# Mutating a minibinder against a mycobacterial DUF4189 protein

The target is a DUF4189 domain-containing protein from *Mycobacterium branderi*, possibly a single domain of it.

Target sequence: MVVAKAVAVGPVAHADGTYGAIYARPGGPNWAISLGQPTPAKAEDRAMVSCNHIACDKKLAFTDCGALAQRGFDYYAASGPTQPAAESAALAGLPDSSIATSGCNGSSPREENFRS

Starting 68-residue binder: QEYSLKALILFKIWKSRPKEERTEESFKERFEALKEYMSKEEFEELEKEFPPDPKEFKKVFKEFLENY

The site centers on a target helix bearing charged Lys42, Glu44, Asp45 and Arg46 and nonpolar Met48 and Val49, followed by a loop from Asn52 to Cys56 and by Asp57. All structures and binding outcomes here are computed, not measured.

Each mutant is made from, and compared with, the working design: the best so far. Residues below belong to the binder unless assigned to the target.

## Glutamate 2 to methionine, glutamate 36 to leucine

Would this mutant bind less well than the starting design?

Prediction: Yes, less well. No reliable pose emerges. Glu2 originally forms a salt bridge with target Arg115, and Glu36 with target Lys42 and Arg46, pairings that nonpolar replacements cannot make.

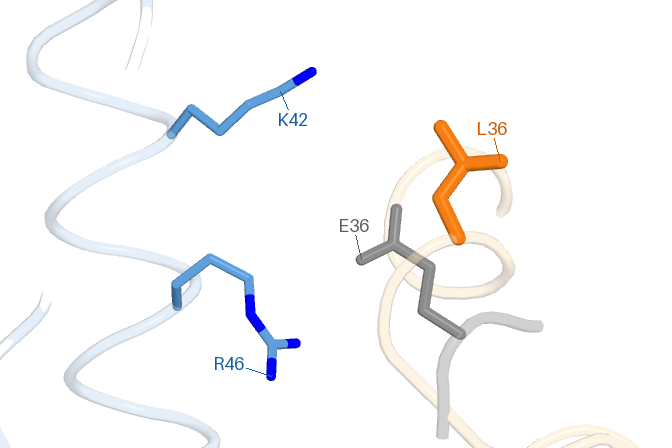
Glutamate 36 to leucine, with the old side chain gray, the new orange, and target Lys42 and Arg46 blue. Each close-up shows one of several predicted models, with close polar atoms joined by dashes; the discussion ignores those that don't recur across predictions.

## Lysine 6 to arginine, tyrosine 37 to histidine

What is the expected effect on binding?

Prediction: Diminished binding. The pose becomes uncertain. Lys6 originally hydrogen-bonds to target Asn52, while Tyr37 lies against target Arg46 and Val49, which the smaller histidine may cover poorly.

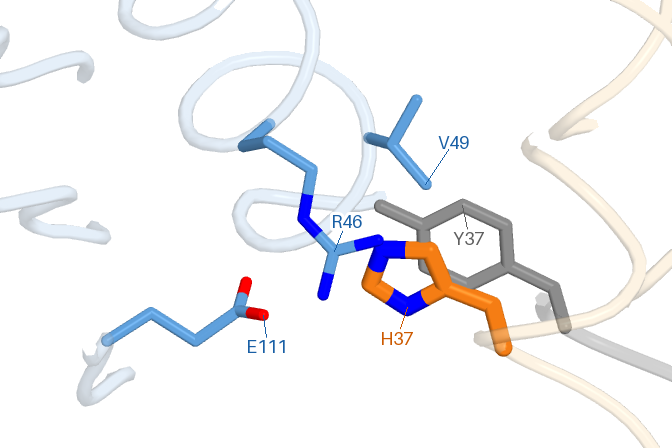
Tyrosine 37 to histidine, with target Arg46, Val49 and Glu111.

## Arginine 30 to lysine, alanine 33 to serine

Were the binder to carry these mutations, how would it fare?

Prediction: Likely better, and both carry forward. Lys30 keeps the salt bridge to target Asp45, and Ser33 makes no lasting contact. Polar links to target Asn52 and Glu44 disappear elsewhere, so the contacts leave the gain unexplained.

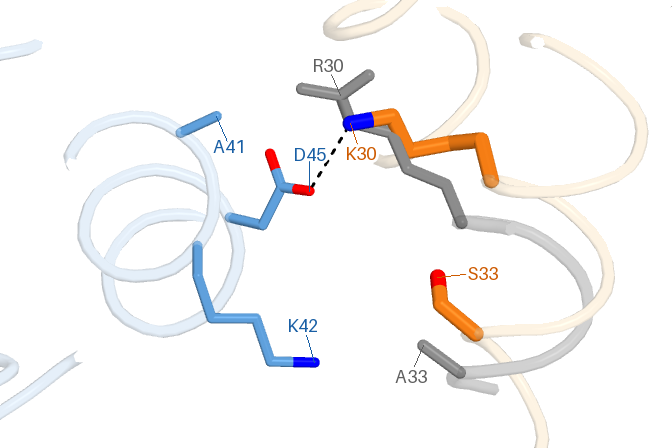
Arginine 30 to lysine and alanine 33 to serine, with target Ala41, Lys42 and Asp45.

## Serine 26 to glycine, glutamate 66 to lysine

Would you call the result a stronger or weaker binder?

Prediction: Much stronger, and this becomes the working design. Neither position steadily touches the target, suggesting an indirect effect. Lys12 gains packing against target Met48 and a salt bridge to target Asp57, although some contacts with target Val49 and Arg115 go.

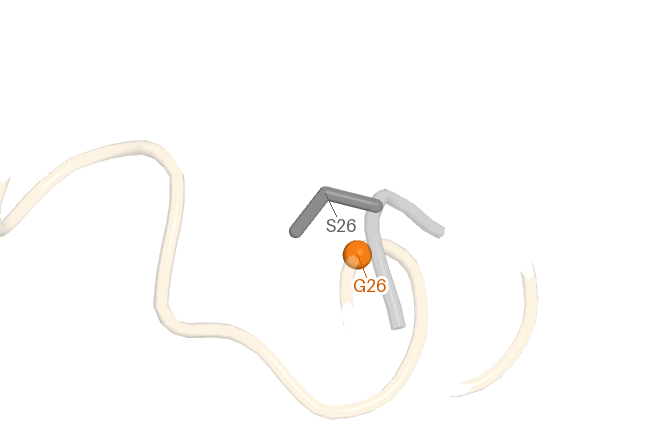
Serine 26 to glycine, with no target residue close enough to draw.

## Lysine 6 to asparagine, lysine 12 to arginine, serine 33 to glutamate

Would this mutant bind less well than the working design?

Prediction: Yes, far less well. Asn6 loses the hydrogen bond to target Asn52. Arg12 still binds the target loop's backbone but misses target Asp57, and Glu33 puts a negative charge near target Asp45, probably repelling it.

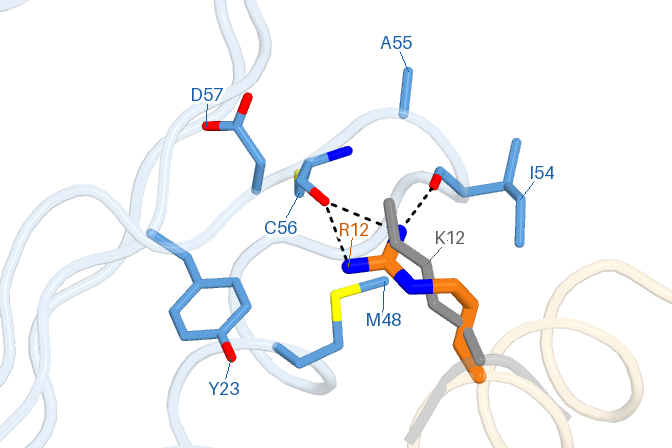
Lysine 12 to arginine, with target Met48, Ile54, Cys56 and Asp57.

## Glutamate 2 to lysine, lysine 6 to proline, lysine 28 to arginine

What effect should these mutations have on binding?

Prediction: Enhanced binding, and all three are kept. None of the new residues engages the target steadily. Position 6 loses its hydrogen bond to target Asn52, and Glu36 its bridge to target Lys42, so contacts do not explain the improvement.

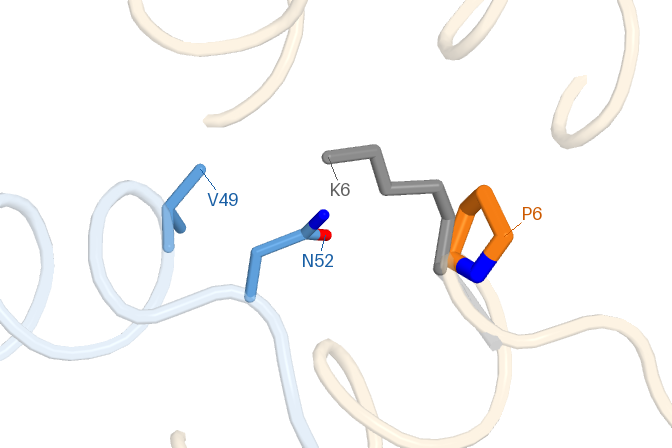
Lysine 6 to proline, with target Val49 and Asn52.

## Leucine 5 to tyrosine, arginine 17 to methionine

How would this mutant fare against the working design?

Prediction: Likely far worse. Tyr5 adds hydrogen bonds to target His53 and the backbone of target Ile54, but Met17 gives up a salt bridge to target Glu44, present again in the working design. An earlier mutant improves despite losing that bridge, so the cause is unclear.

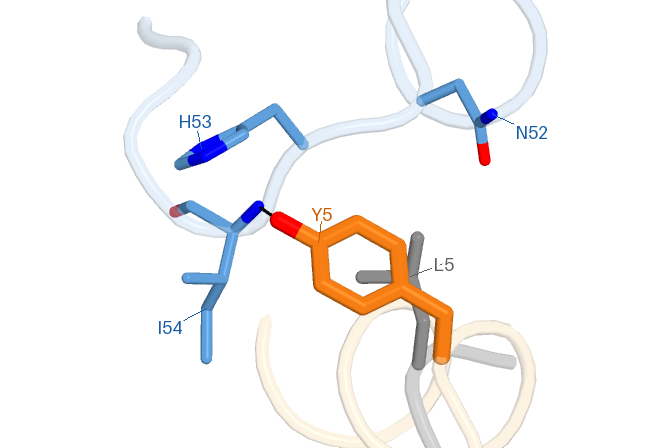
Leucine 5 to tyrosine, with target Asn52, His53 and Ile54.

## Leucine 5 to threonine, arginine 17 to tyrosine, lysine 30 to asparagine

Would these mutations make a stronger or weaker binder?

Prediction: Much weaker. The binder cannot be placed reliably. Removing the positive charges facing target Glu44 and Asp45 may contribute, as may reduced packing against target Asn52 and His53.

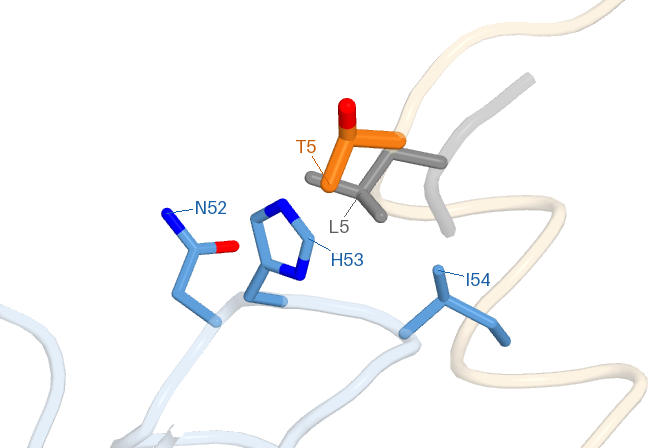
Leucine 5 to threonine, with target Asn52, His53 and Ile54.

## Tryptophan 14 to phenylalanine, phenylalanine 31 to lysine

Would this mutant bind less well than the working design?

Prediction: No, it would bind better, and both mutations carry forward. Neither position holds a target contact before or after, leaving the gain unexplained. The bridge from Arg17 to target Glu44 disappears again and seems dispensable.

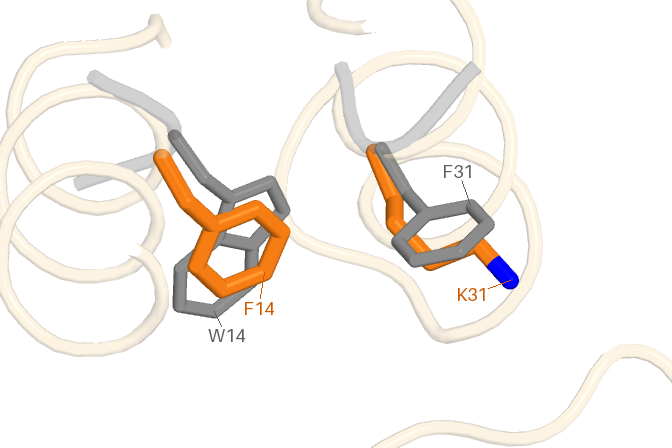
Tryptophan 14 to phenylalanine and phenylalanine 31 to lysine, with no target residue near enough to show.

## Leucine 8 to methionine, isoleucine 13 to asparagine

How is binding expected to respond?

Prediction: Greatly diminished binding. No dependable pose remains. In the working design, Leu8 rests on target Ile54, and Ile13 on target Asp45 and Met48. Polar asparagine probably suits that methionine poorly, though either mutation could be responsible.

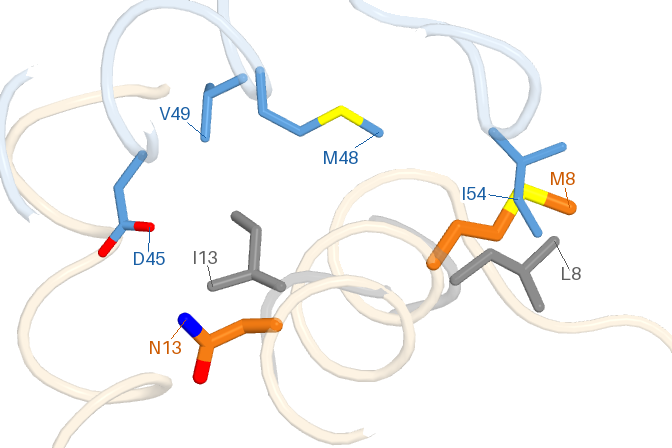
Leucine 8 to methionine and isoleucine 13 to asparagine, overlaid on the earlier pose, with target Asp45, Met48, Val49 and Ile54.

## Lysine 12 to leucine, arginine 17 to tyrosine, leucine 34 to histidine

Were the binder to carry all three, how would it fare?

Prediction: Likely far worse. Its placement is uncertain. Leucine lacks the amino group that links Lys12 to target Asp57 and the backbone of target Ile54 and Cys56, a plausible cause. Arg17 and Leu34 only graze the target beforehand.

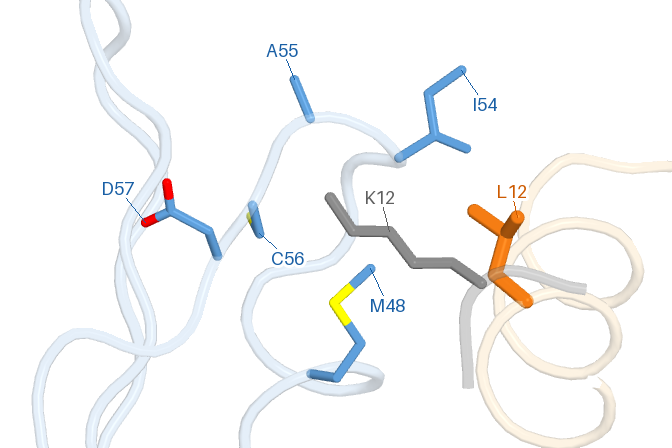
Lysine 12 to leucine, with target Met48, Ile54, Cys56 and Asp57.

## Leucine 8 to phenylalanine, arginine 17 to glutamate, lysine 30 to asparagine

Would you call this mutant stronger or weaker?

Prediction: Much weaker. The pose changes: Glu17 pairs with target Lys42, and Asn30 makes a backbone hydrogen bond to target Arg46. These apparently cannot replace position 8's packing on target Ile54 and position 30's bridge to target Asp45.

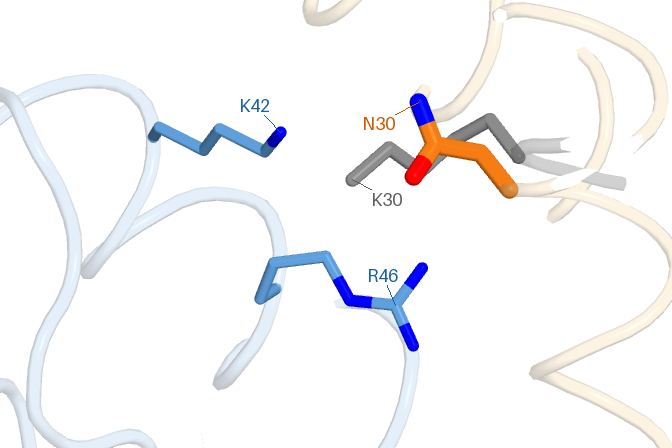
Lysine 30 to asparagine, with the old binder overlaid on the new pose beside target Lys42 and Arg46.

## Isoleucine 9 to methionine, tyrosine 37 to leucine

Would this mutant bind less well than the working design?

Prediction: Yes, far less well. Met9 adds contact with target Met48, but Leu37 loses target Val49 and the backbone hydrogen bond to target Arg46. Tyrosine's broad ring may fit this helix better, or flexible methionine may be costly to hold still.

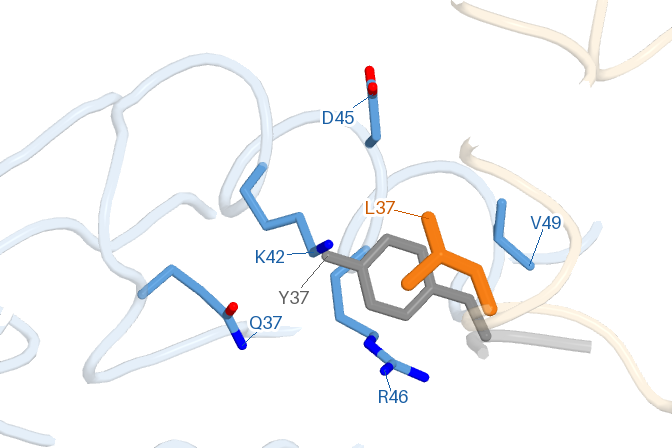
Tyrosine 37 to leucine, with target Asp45, Arg46 and Val49.

## Lysine 12 to tyrosine, leucine 34 to phenylalanine

What is the expected effect on binding?

Prediction: Greatly diminished binding. Tyr12 still touches target Met48 but loses lysine's hydrogen bonds and salt bridge, and Leu8 parts from target Ile54. New packing between Phe34 and target Val49 seems insufficient to compensate.

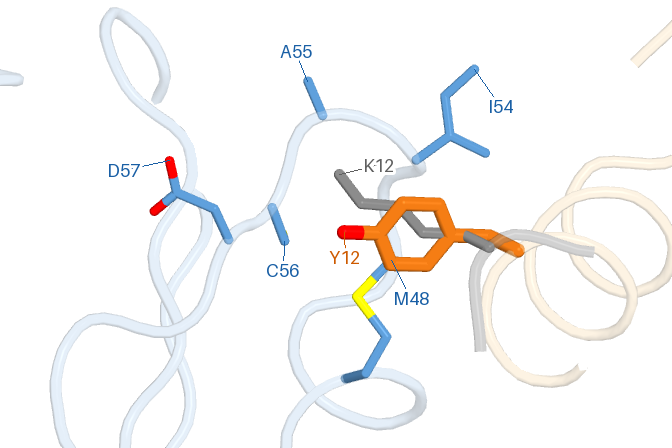
Lysine 12 to tyrosine, with target Met48, Ile54, Cys56 and Asp57.

## Leucine 5 to asparagine, leucine 8 to valine, isoleucine 9 to tyrosine

How would a binder with these mutations fare?

Prediction: Likely far worse. No trustworthy pose is found. The original residues form a nonpolar surface against target Val49, Asn52 and Ile54, and changing their size and polarity together probably spoils the fit.

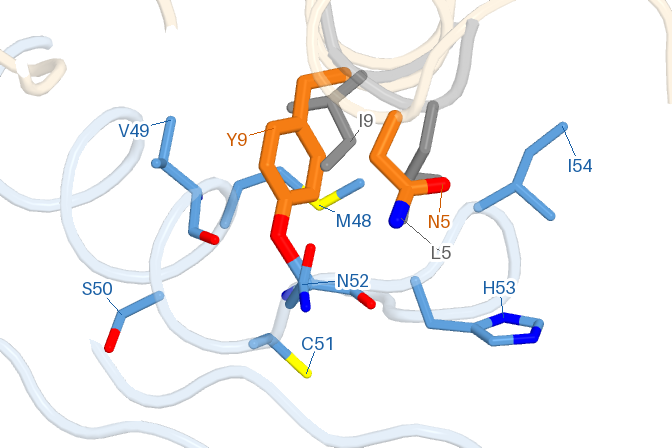
Isoleucine 9 to tyrosine and leucine 5 to asparagine, with target Met48 through Ile54.

## Leucine 5 to arginine, alanine 7 to glycine

Would the result be a stronger or weaker binder?

Prediction: Weaker. Arg5 stays against target Asn52 and adds a hydrogen bond to its backbone, so the contacts offer no explanation. Gly7, with no steady target contact, may loosen the binder's first helix.

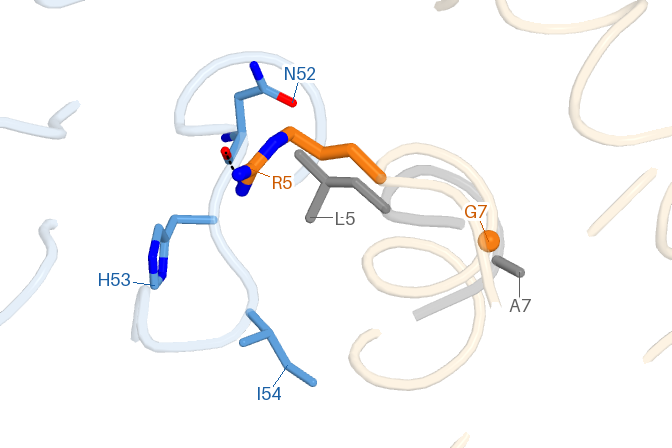
Leucine 5 to arginine and alanine 7 to glycine, with target Asn52, His53 and Ile54.

## Lysine 2 to glutamate, phenylalanine 14 to tryptophan

Would this mutant bind less well than the working design?

Prediction: No, about as well, and the working design stays. Neither restored residue holds a target contact, though Tyr37 gains a hydrogen bond to target Gln37. The earlier gains may therefore owe more to the mutations accompanying those at positions 2 and 14.

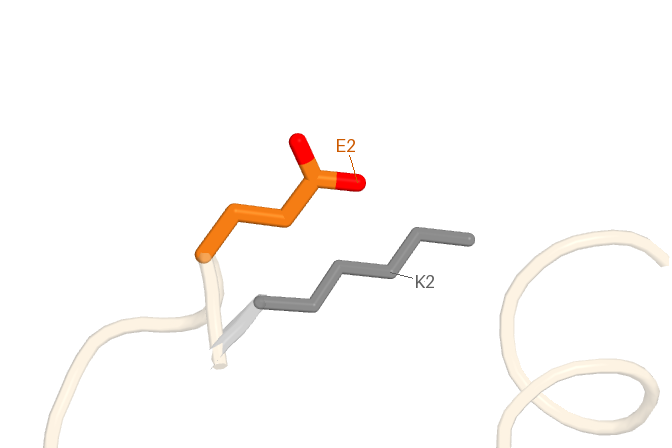
Lysine 2 to glutamate, with no target residue within drawing range.

## Tyrosine 37 to arginine, glutamate 42 to tyrosine

What effect should this pair have on binding?

Prediction: Greatly diminished binding. The pose is unresolved. Arg37 replaces a well-packed ring with a positive charge that may repel target Arg46. Binder Glu42 only brushes target Asn52 beforehand, but its mutation could also contribute.

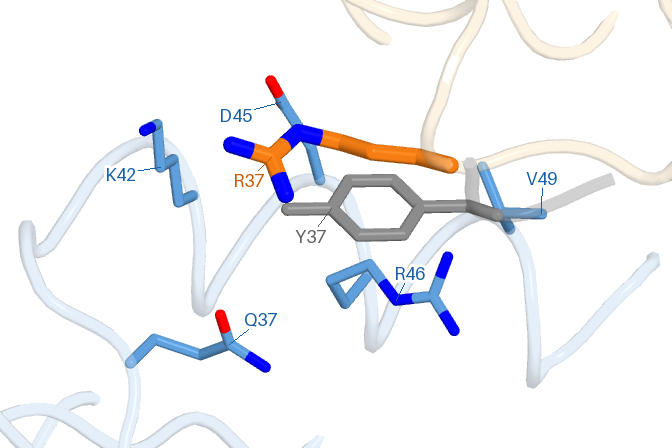
Tyrosine 37 to arginine, with target Asp45, Arg46 and Val49.

## What this target wants from a binder

The overall best design is predicted to bind far better than the start, with a confidently modelled interface. It carries Lys2, Pro6, Phe14, Gly26, Arg28, Lys30, Lys31, Ser33 and Lys66.

Final sequence: QKYSLPALILFKIFKSRPKEERTEEGFREKKESLKEYMSKEEFEELEKEFPPDPKEFKKVFKEFLKNY

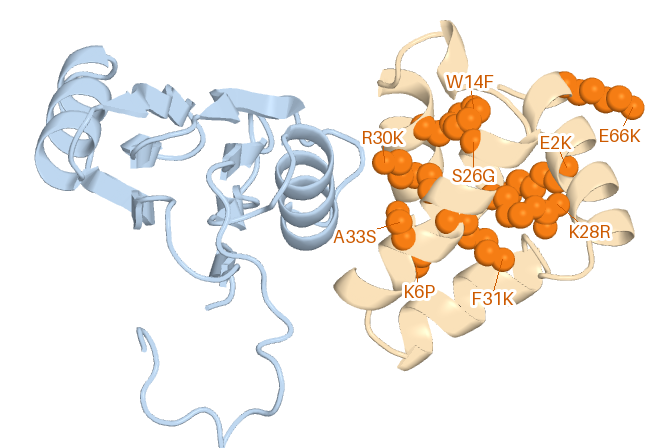
The final complex, with the target pale blue, the binder pale orange and side chains differing from the start as orange spheres.

The predictions favor aliphatic side chains along the binder's first helix: Leu5 against target Asn52, Leu8 against target Ile54, Ile9 against target Val49 and Asn52, and Ile13 against target Asp45 and Met48. They also favor lysine at position 12 for the target loop's backbone and Asp57, a positive charge at 30 for target Asp45, and tyrosine at 37 across target Asp45, Arg46 and Val49. Of the retained mutations, only Lys30 steadily contacts the target, so positions outside the interface also deserve attention.

The predictions disfavor replacing Lys12 or Tyr37, neutralizing position 30, making the aliphatic patch polar or aromatic, and placing a negative charge near target Asp45. Because every mutant combines mutations, these single-position preferences remain inferences.